# Mutating a helical minibinder against a four-helix bundle protein

The target is a four-helix bundle protein, or possibly one domain of it. Its binding site runs along two helical stretches, where nonpolar side chains lie among polar and charged ones.

Target sequence: MSRHEDLKVYQRAVDLVVEVYRFSGSLPGEEKFGLINQVRRAATSIPLNIAEGSSSSSSKVFNRYLETALGSGYEVKTILTICERLNYGDRELILKLMPELDEIIAMLKGLIKSLK

Starting binder, 71 residues: MSPEERDLAATIRRVQALIQRLKDHLARSEAAPDAGSRDGIASNAKMRFFIRLMEALLRYLQEVEREALAQ

Modelled complex:
């Protein structure tokens, strides 16, 4: 469960970054710069933290990076929820992104639990 | 340079820095006495996969940057 799950969530997190860039690129530029920047930074942090933590021989250090990745996942979810409520951006993209993000969040929670 | 372009450039630098740190870690791990063990081989192969996928992400972000600057 543990060794292959971090590869799976890492790959999905990288794909999520690409999709977040596509979604946020559909937002009107100037008025939404904060949301665009925030969601892109948060999404990028997910795979970066998984990768950085995976290089550690310490389960505790890896778990700390995974918790940071999880927090970034929740930040992306918050921003996408704001976009959905305000009817910002492509609704079809949000409907596809949200279940994928929820799965990534669930996988991170499971991985964190397995390393305690 | 727009704030969005500045933020993307910073993200690209973060990804580049991480790739370099992972490569440095891999080089040390490949030089370790246990690099030829089953666990050492598996661990290093996993790190190479992480690096390759992060390099693919870097290429994508650089393409996004090039397209933004061409406008």
């Amino acid at each position: 469960m543990s060794r292959h799950e971090d590869l799976k969530v890492y790959q999905r997190a990288v794909d999520l970054v690409v999709e977040v860039y596509r979604f946020s690129g559909s937002l009107p530029g100037e008025e939404k710069f904060g949301l665009i920047n925030q969601v892109r930074r948060a999404a990028t942090s997910i795979p970066l933290n998984i990768a950085e933590g995976s290089s550690s021989s310490s389960s505790k250090v890896f778990n700390r990076y995974l918790e940071t990745a999880l927090g970034s996942g929740y930040e992306v979810k918050t921003i996408l929820t704001i976009c959905e409520r305000l009817n910002y951006g492509d609704r079809e993209l949000i409907l596809k992104l949200m279940p994928e993000l929820d799965e990534i969040i669930a996988m991170l929670k499971g991985l964190i639990k397995s390393l305690k | 340079m727009s704030p969005e372009e500045r933020d993307l450039a910073a993200t690209i630098r973060r990804v580049q820095a991480l790739i370099q740190r992972l490569k440095d870690h891999l080089a040390r791990s490949e030089a370790a006495p246990d690099a030829g063990s089953r666990d050492g081989i598996a661990s290093n192969a996993k790190m190479r996969f992480f690096i390759r996928l992060m390099e693919a992400l870097l290429r994508y972000l650089q393409e996004v940057e090039r397209e933004a600057l061409a406008q």

Binder helix 1 mainly follows the target from F33 to S55, while helix 2 lies mainly along target D6 to Y21. All structures and outcomes here are computed, and none comes from a laboratory measurement. Each variant is made from, and compared with, the best design so far, called the baseline.

## K46Y

Binder K46, in helix 2, forms a salt bridge with target D6 and rests against target L7. Under K46Y, interaction with the target is predicted to be strongly disfavoured.

The tyrosine contacts target R3 and hydrogen-bonds to D6, but the charge pair is gone, as is a distant one between binder E4 and target R40. A neutral ring probably complements the aspartate less well than lysine does.

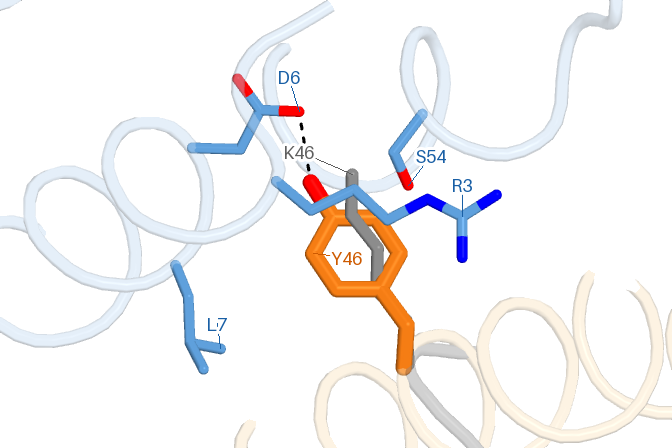
Binder K46Y, with the old side chain in gray, the new one in orange, and target R3, D6, L7 and S54 in blue. Only one of the repeated predictions is pictured each time, with dashes for its possible hydrogen bonds; the description keeps to bonds found in a majority of the models.

## R14W

Binder R14, in helix 1, lies against target L48. In the R14W variant, the binder's modelled hold on the target is much weaker.

No reliable binding arrangement emerges. A rigid indole may not fit where the flexible arginine does.

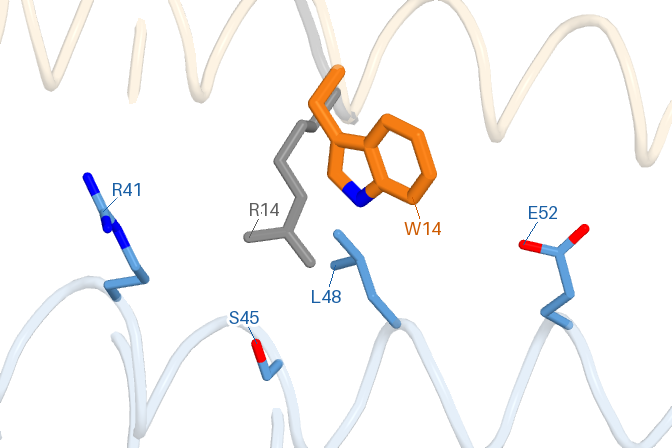
R14W, superimposed on the baseline pose, near target R41, S45, L48 and E52.

## Y60I

Binder Y60, in helix 2, packs against target V18 and Y21. For mutant Y60I, predicted target binding is greatly diminished.

The complex cannot be placed with confidence. Isoleucine is hydrophobic, but plausibly lacks the reach and flat face needed to span both target residues.

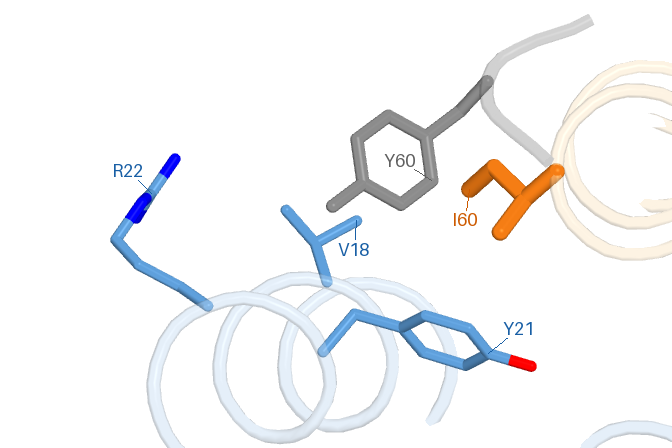
Y60I beside target V18, Y21 and R22.

## F49E and V64E

In binder helix 2, F49 touches target L7 and V64 touches target Y21. The model suggests that F49E with V64E leaves affinity far lower than before.

The binder's position becomes uncertain. Both mutations put a charge against nonpolar surface, which is probably costly, but their effects cannot be separated.

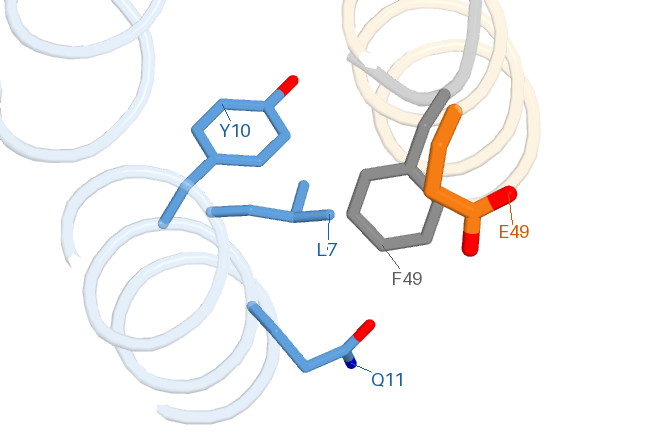
F49E beside target L7, Y10 and Q11.

## L22Y

Binder L22, in helix 1, covers the small target residue A51. With L22Y, computed affinity for the target worsens sharply.

The tyrosine hydrogen-bonds to the backbone of target A51 and meets S55, while binder H25 and M47 lose their contacts with that serine. The larger ring may displace its neighbours, costing more than the hydrogen bond returns.

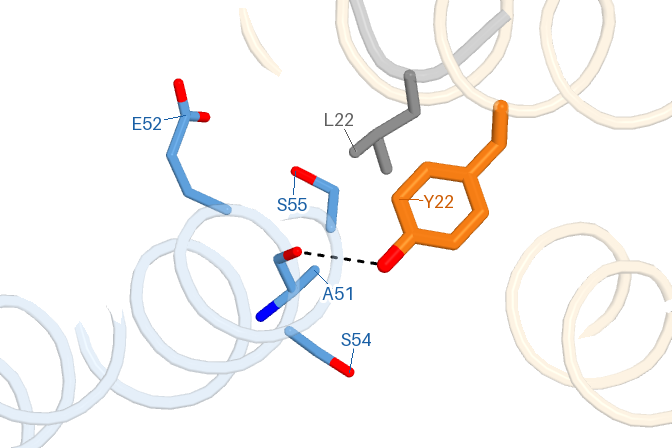
L22Y beside target A51, E52, S54 and S55.

## M54L

Binder M54, in helix 2, nestles among target Y10, P47 and L48 and makes a backbone hydrogen bond to Y10. When it comes to M54L, predicted binding stays about where it was.

Leucine only grazes target Y10, L48 and A51, so looser nonpolar packing seems tolerable here. The baseline keeps methionine.

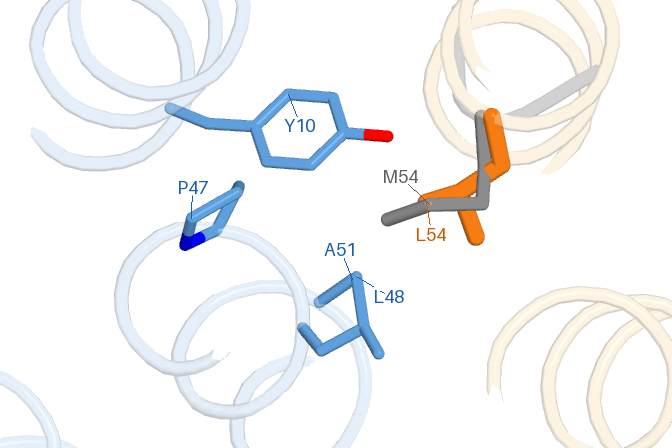
M54L among target Y10, P47, L48 and A51.

## L18V

Binder L18, in helix 1, contacts target L48 and E52. Under L18V, interaction with the target is expected to be favoured, and this variant becomes the baseline.

Valine keeps the contact with target L48 but no longer reaches E52. The shorter side chain may cover the nonpolar surface without crowding a carboxylate that prefers water or a positive partner.

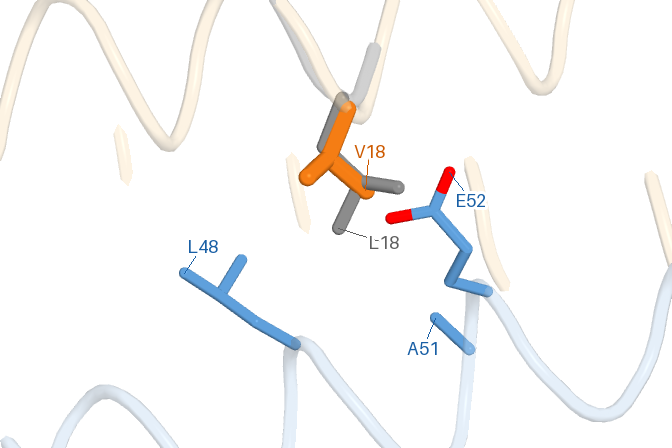
L18V beside target L48, A51 and E52.

## Y60I on the L18V baseline

Binder Y60 still lies against target V18 and Y21. With Y60I in this background, the binder's predicted hold is again much weaker.

This time the contacts can be read: isoleucine just brushes target V18 and misses Y21. That supports the inference that this position needs a ring's reach.

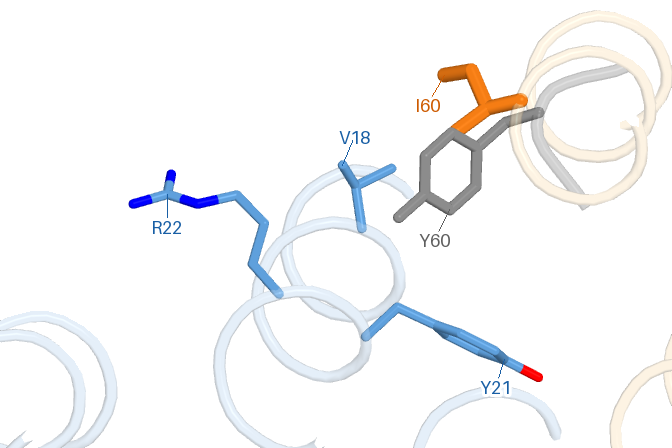
Y60I beside target V18, Y21 and R22.

## R14W and V15M

Binder R14 and V15, neighbours in helix 1, both touch target L48. For the mutant combining R14W and V15M, computed target binding is greatly diminished.

There is no dependable pose to inspect. R14W fares similarly alone and could account for the result, so the effect of V15M remains unknown.

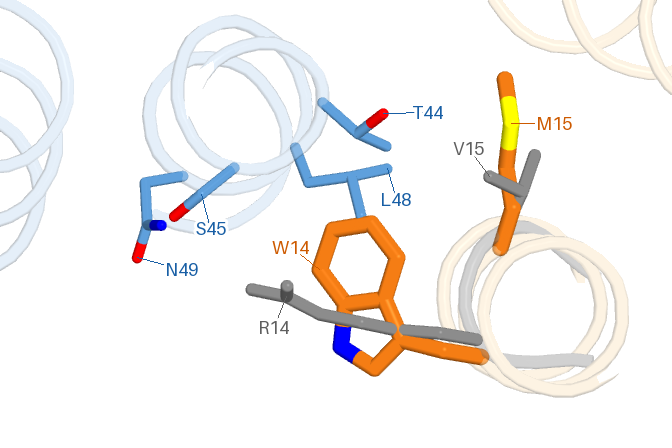
R14W and V15M, superimposed on the baseline pose, near target T44, S45, L48 and N49.

## L22D

Binder L22 offers a nonpolar partner to target A51. The model suggests that L22D leaves affinity far lower than before.

Aspartate makes no lasting contact, and binder M47 again loses target S55. Taken with L22Y, this suggests that the alanine suits a medium-sized aliphatic partner better than a short charged one or a large ring.

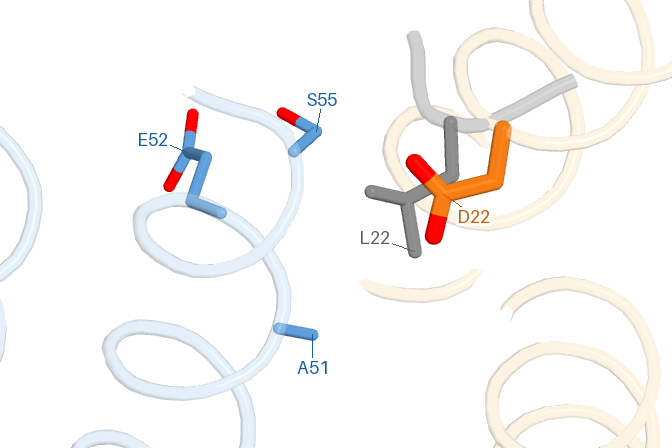
L22D near target A51, E52 and S55.

## V18F

Binder V18 sits against target L48. With V18F, predicted affinity worsens severely.

The binder finds no convincing placement. Valine ranks above leucine here and phenylalanine far below valine, which points to limited room.

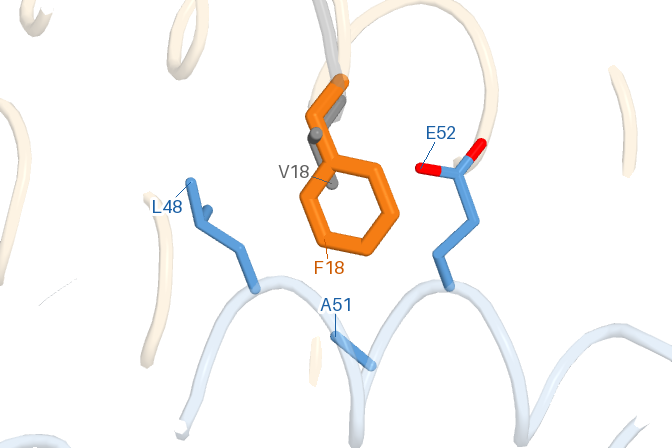
Binder V18F, superimposed on the baseline pose, near target L48, A51 and E52.

## E4V and L61K

Binder E4, early in helix 1, touches target F33 in this baseline, and L61, in helix 2, rests on target Y21. When it comes to E4V with L61K, modelled binding gets much worse.

No well-defined complex results. Putting a charge in place of the leucine against target Y21 is a plausible cause, although the pair isolates neither mutation.

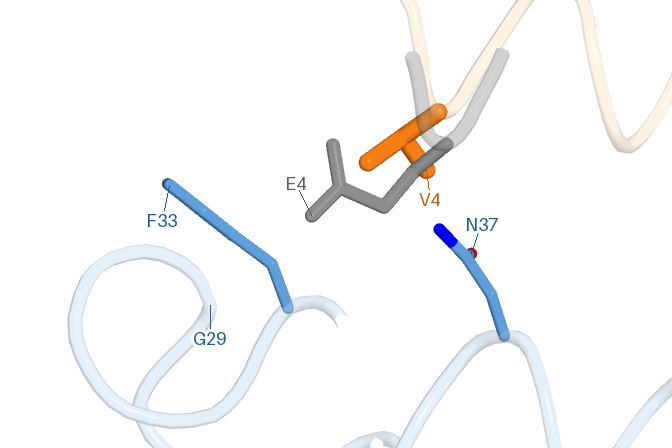
E4V, superimposed on the baseline pose, near target G29, F33 and N37.

## Y60F

Binder Y60 spans target V18 and Y21, and Y60F removes only its hydroxyl. Under this variant, interaction with the target is predicted to be essentially unaffected.

Phenylalanine keeps both contacts. Set against the isoleucine results, this implies that the ring matters and the hydroxyl is dispensable. The baseline keeps tyrosine.

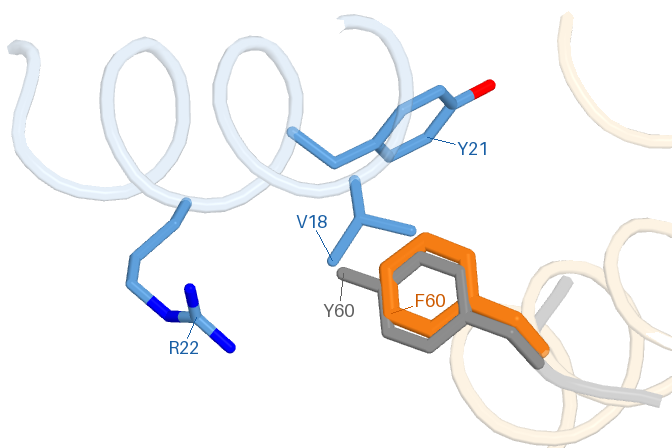
Y60F beside target V18, Y21 and R22.

## S43H

Binder S43, in helix 2, has no consistent contact with the target. In the S43H variant, the binder's computed hold is stronger, and the mutation joins L18V in the baseline.

Histidine lightly touches target S54 and S55. Binder R14 also gains a contact with target S45, and binder M47 with target S54. The longer polar side chain may extend the edge of the interface and help the other residues settle.

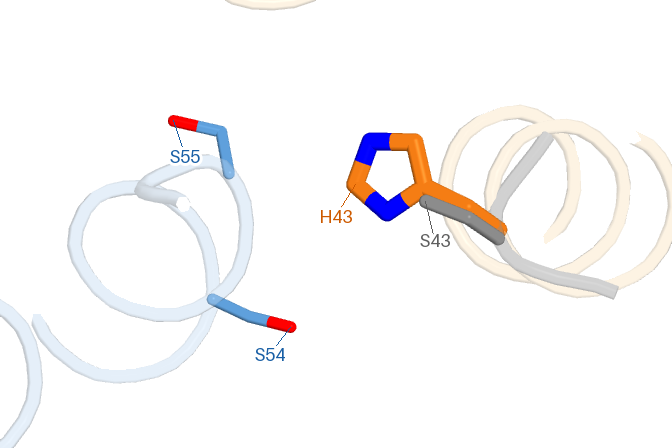
S43H beside target S54 and S55.

## E4F

Binder E4 now only skims target F33, I36 and N37. For mutant E4F, predicted target binding is roughly preserved.

Phenylalanine lies against target F33 and R40, and binder P3 also meets F33. These added contacts bring no clear gain, perhaps because they are peripheral, and E4F is not carried forward.

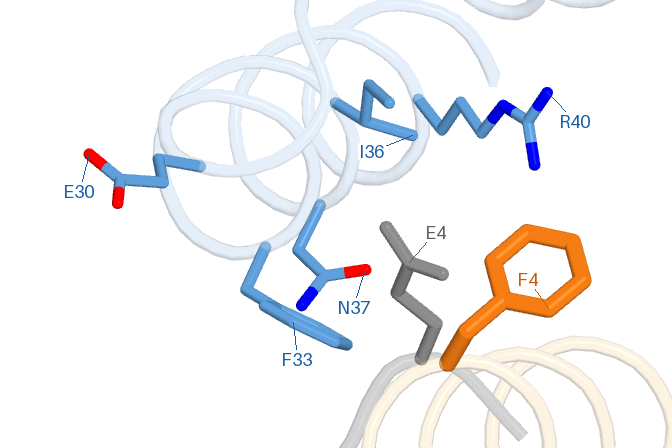
E4F near target E30, F33, I36, N37 and R40.

## L53I

Binder L53, in helix 2, contacts target Y10, Q11 and V14. The model suggests that L53I leaves affinity about where it was.

Isoleucine keeps the same partners, and binder L57 gains a contact with target V14. The two isomers appear interchangeable here, and the baseline is unchanged.

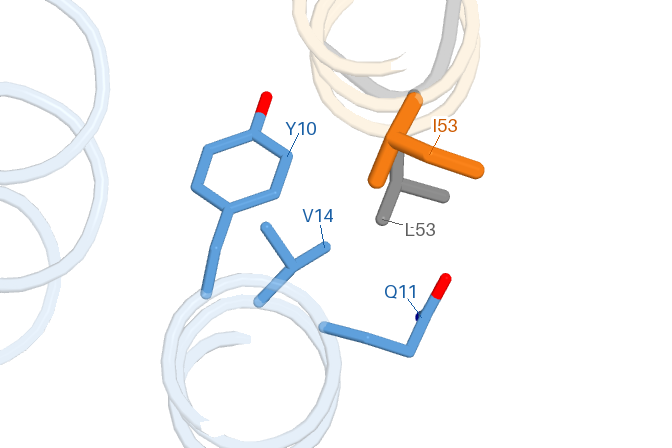
L53I beside target Y10, Q11 and V14.

## V18F and Y60I

Binder V18 touches target L48, while binder Y60 covers target V18 and Y21. With V18F and Y60I together, expected affinity worsens greatly.

The binding geometry is unresolved. Each mutation is strongly unfavourable alone, and the presence of binder H43 evidently does not rescue the pair.

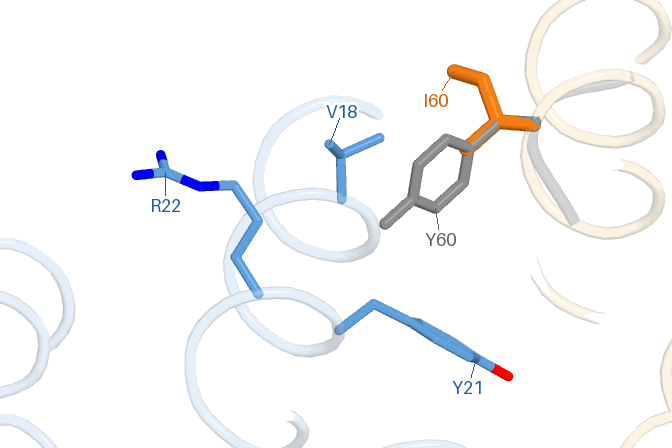
Y60I, superimposed on the baseline pose, near target V18, Y21 and R22.

## E4V and L53G

Binder E4 makes glancing contact with target F33, I36 and N37, and binder L53 lies against target Y10, Q11 and V14. When it comes to E4V with L53G, predicted binding gets better, and both mutations enter the baseline.

Valine packs against target F33 and I36, while glycine scarcely reaches target Y10 and V14. Binder P3, F50 and M54 gain contacts with target F33, I50 and P47, respectively. Binder D7 loses its hydrogen bond to target N37, and binder V64 leaves target Y21.

Valine may suit the nonpolar patch, and removing the leucine may let helix 2 settle differently, despite glycine's usual cost to a helix. Neither mutation can take the credit alone. The result does make L61K the likelier problem in the earlier pair.

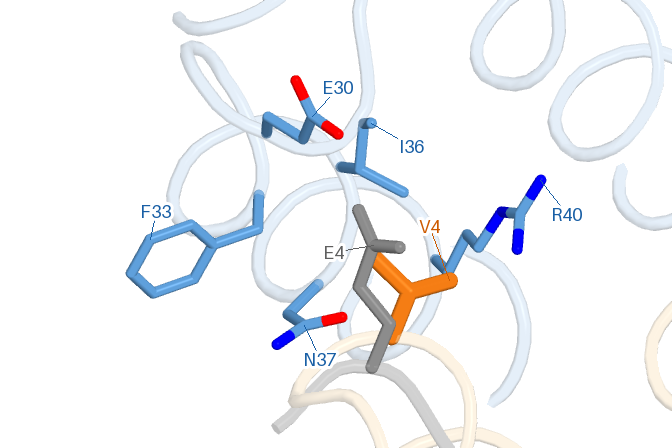
E4V near target E30, F33, I36, N37 and R40.

## The final design

The best design carries E4V, L18V, S43H and L53G. It ranks far above the start, and its interface is predicted with confidence.

Final sequence: MSPVERDLAATIRRVQAVIQRLKDHLARSEAAPDAGSRDGIAHNAKMRFFIRGMEALLRYLQEVEREALAQ

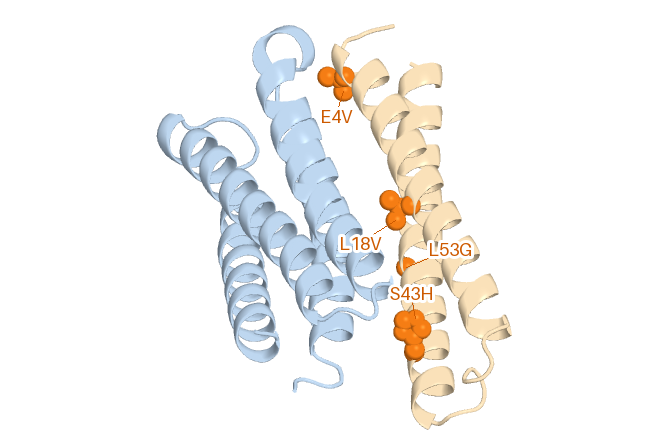
The final complex, with the target in pale blue, the binder in pale orange and the side chains that differ from the start as orange spheres.

## What this target wants from a binder

Along helix 1, the predictions favour compact nonpolar side chains around target L48 and A51: valine at binder 18, near V15, and leucine at 22. Salt bridges flank this patch, from binder D7 to target R41 and from binder R21 to target E52.

Along helix 2, they favour lysine at binder 46 opposite target D6, an aromatic ring at 60 against target V18 and Y21, and histidine at 43 near target S55. Binder F49, F50 and M54 surround target Y10, with leucine tolerated at 54. Binder positions 4 and 53 are more permissive, and rank best as valine and glycine together.

The predictions disfavour the bulky aromatics tried at binder 14, 18 and 22, as well as aspartate at 22, tyrosine at 46 and isoleucine at 60. Charges at binder 49, 61 and 64 also look risky, although that evidence comes only from paired mutations.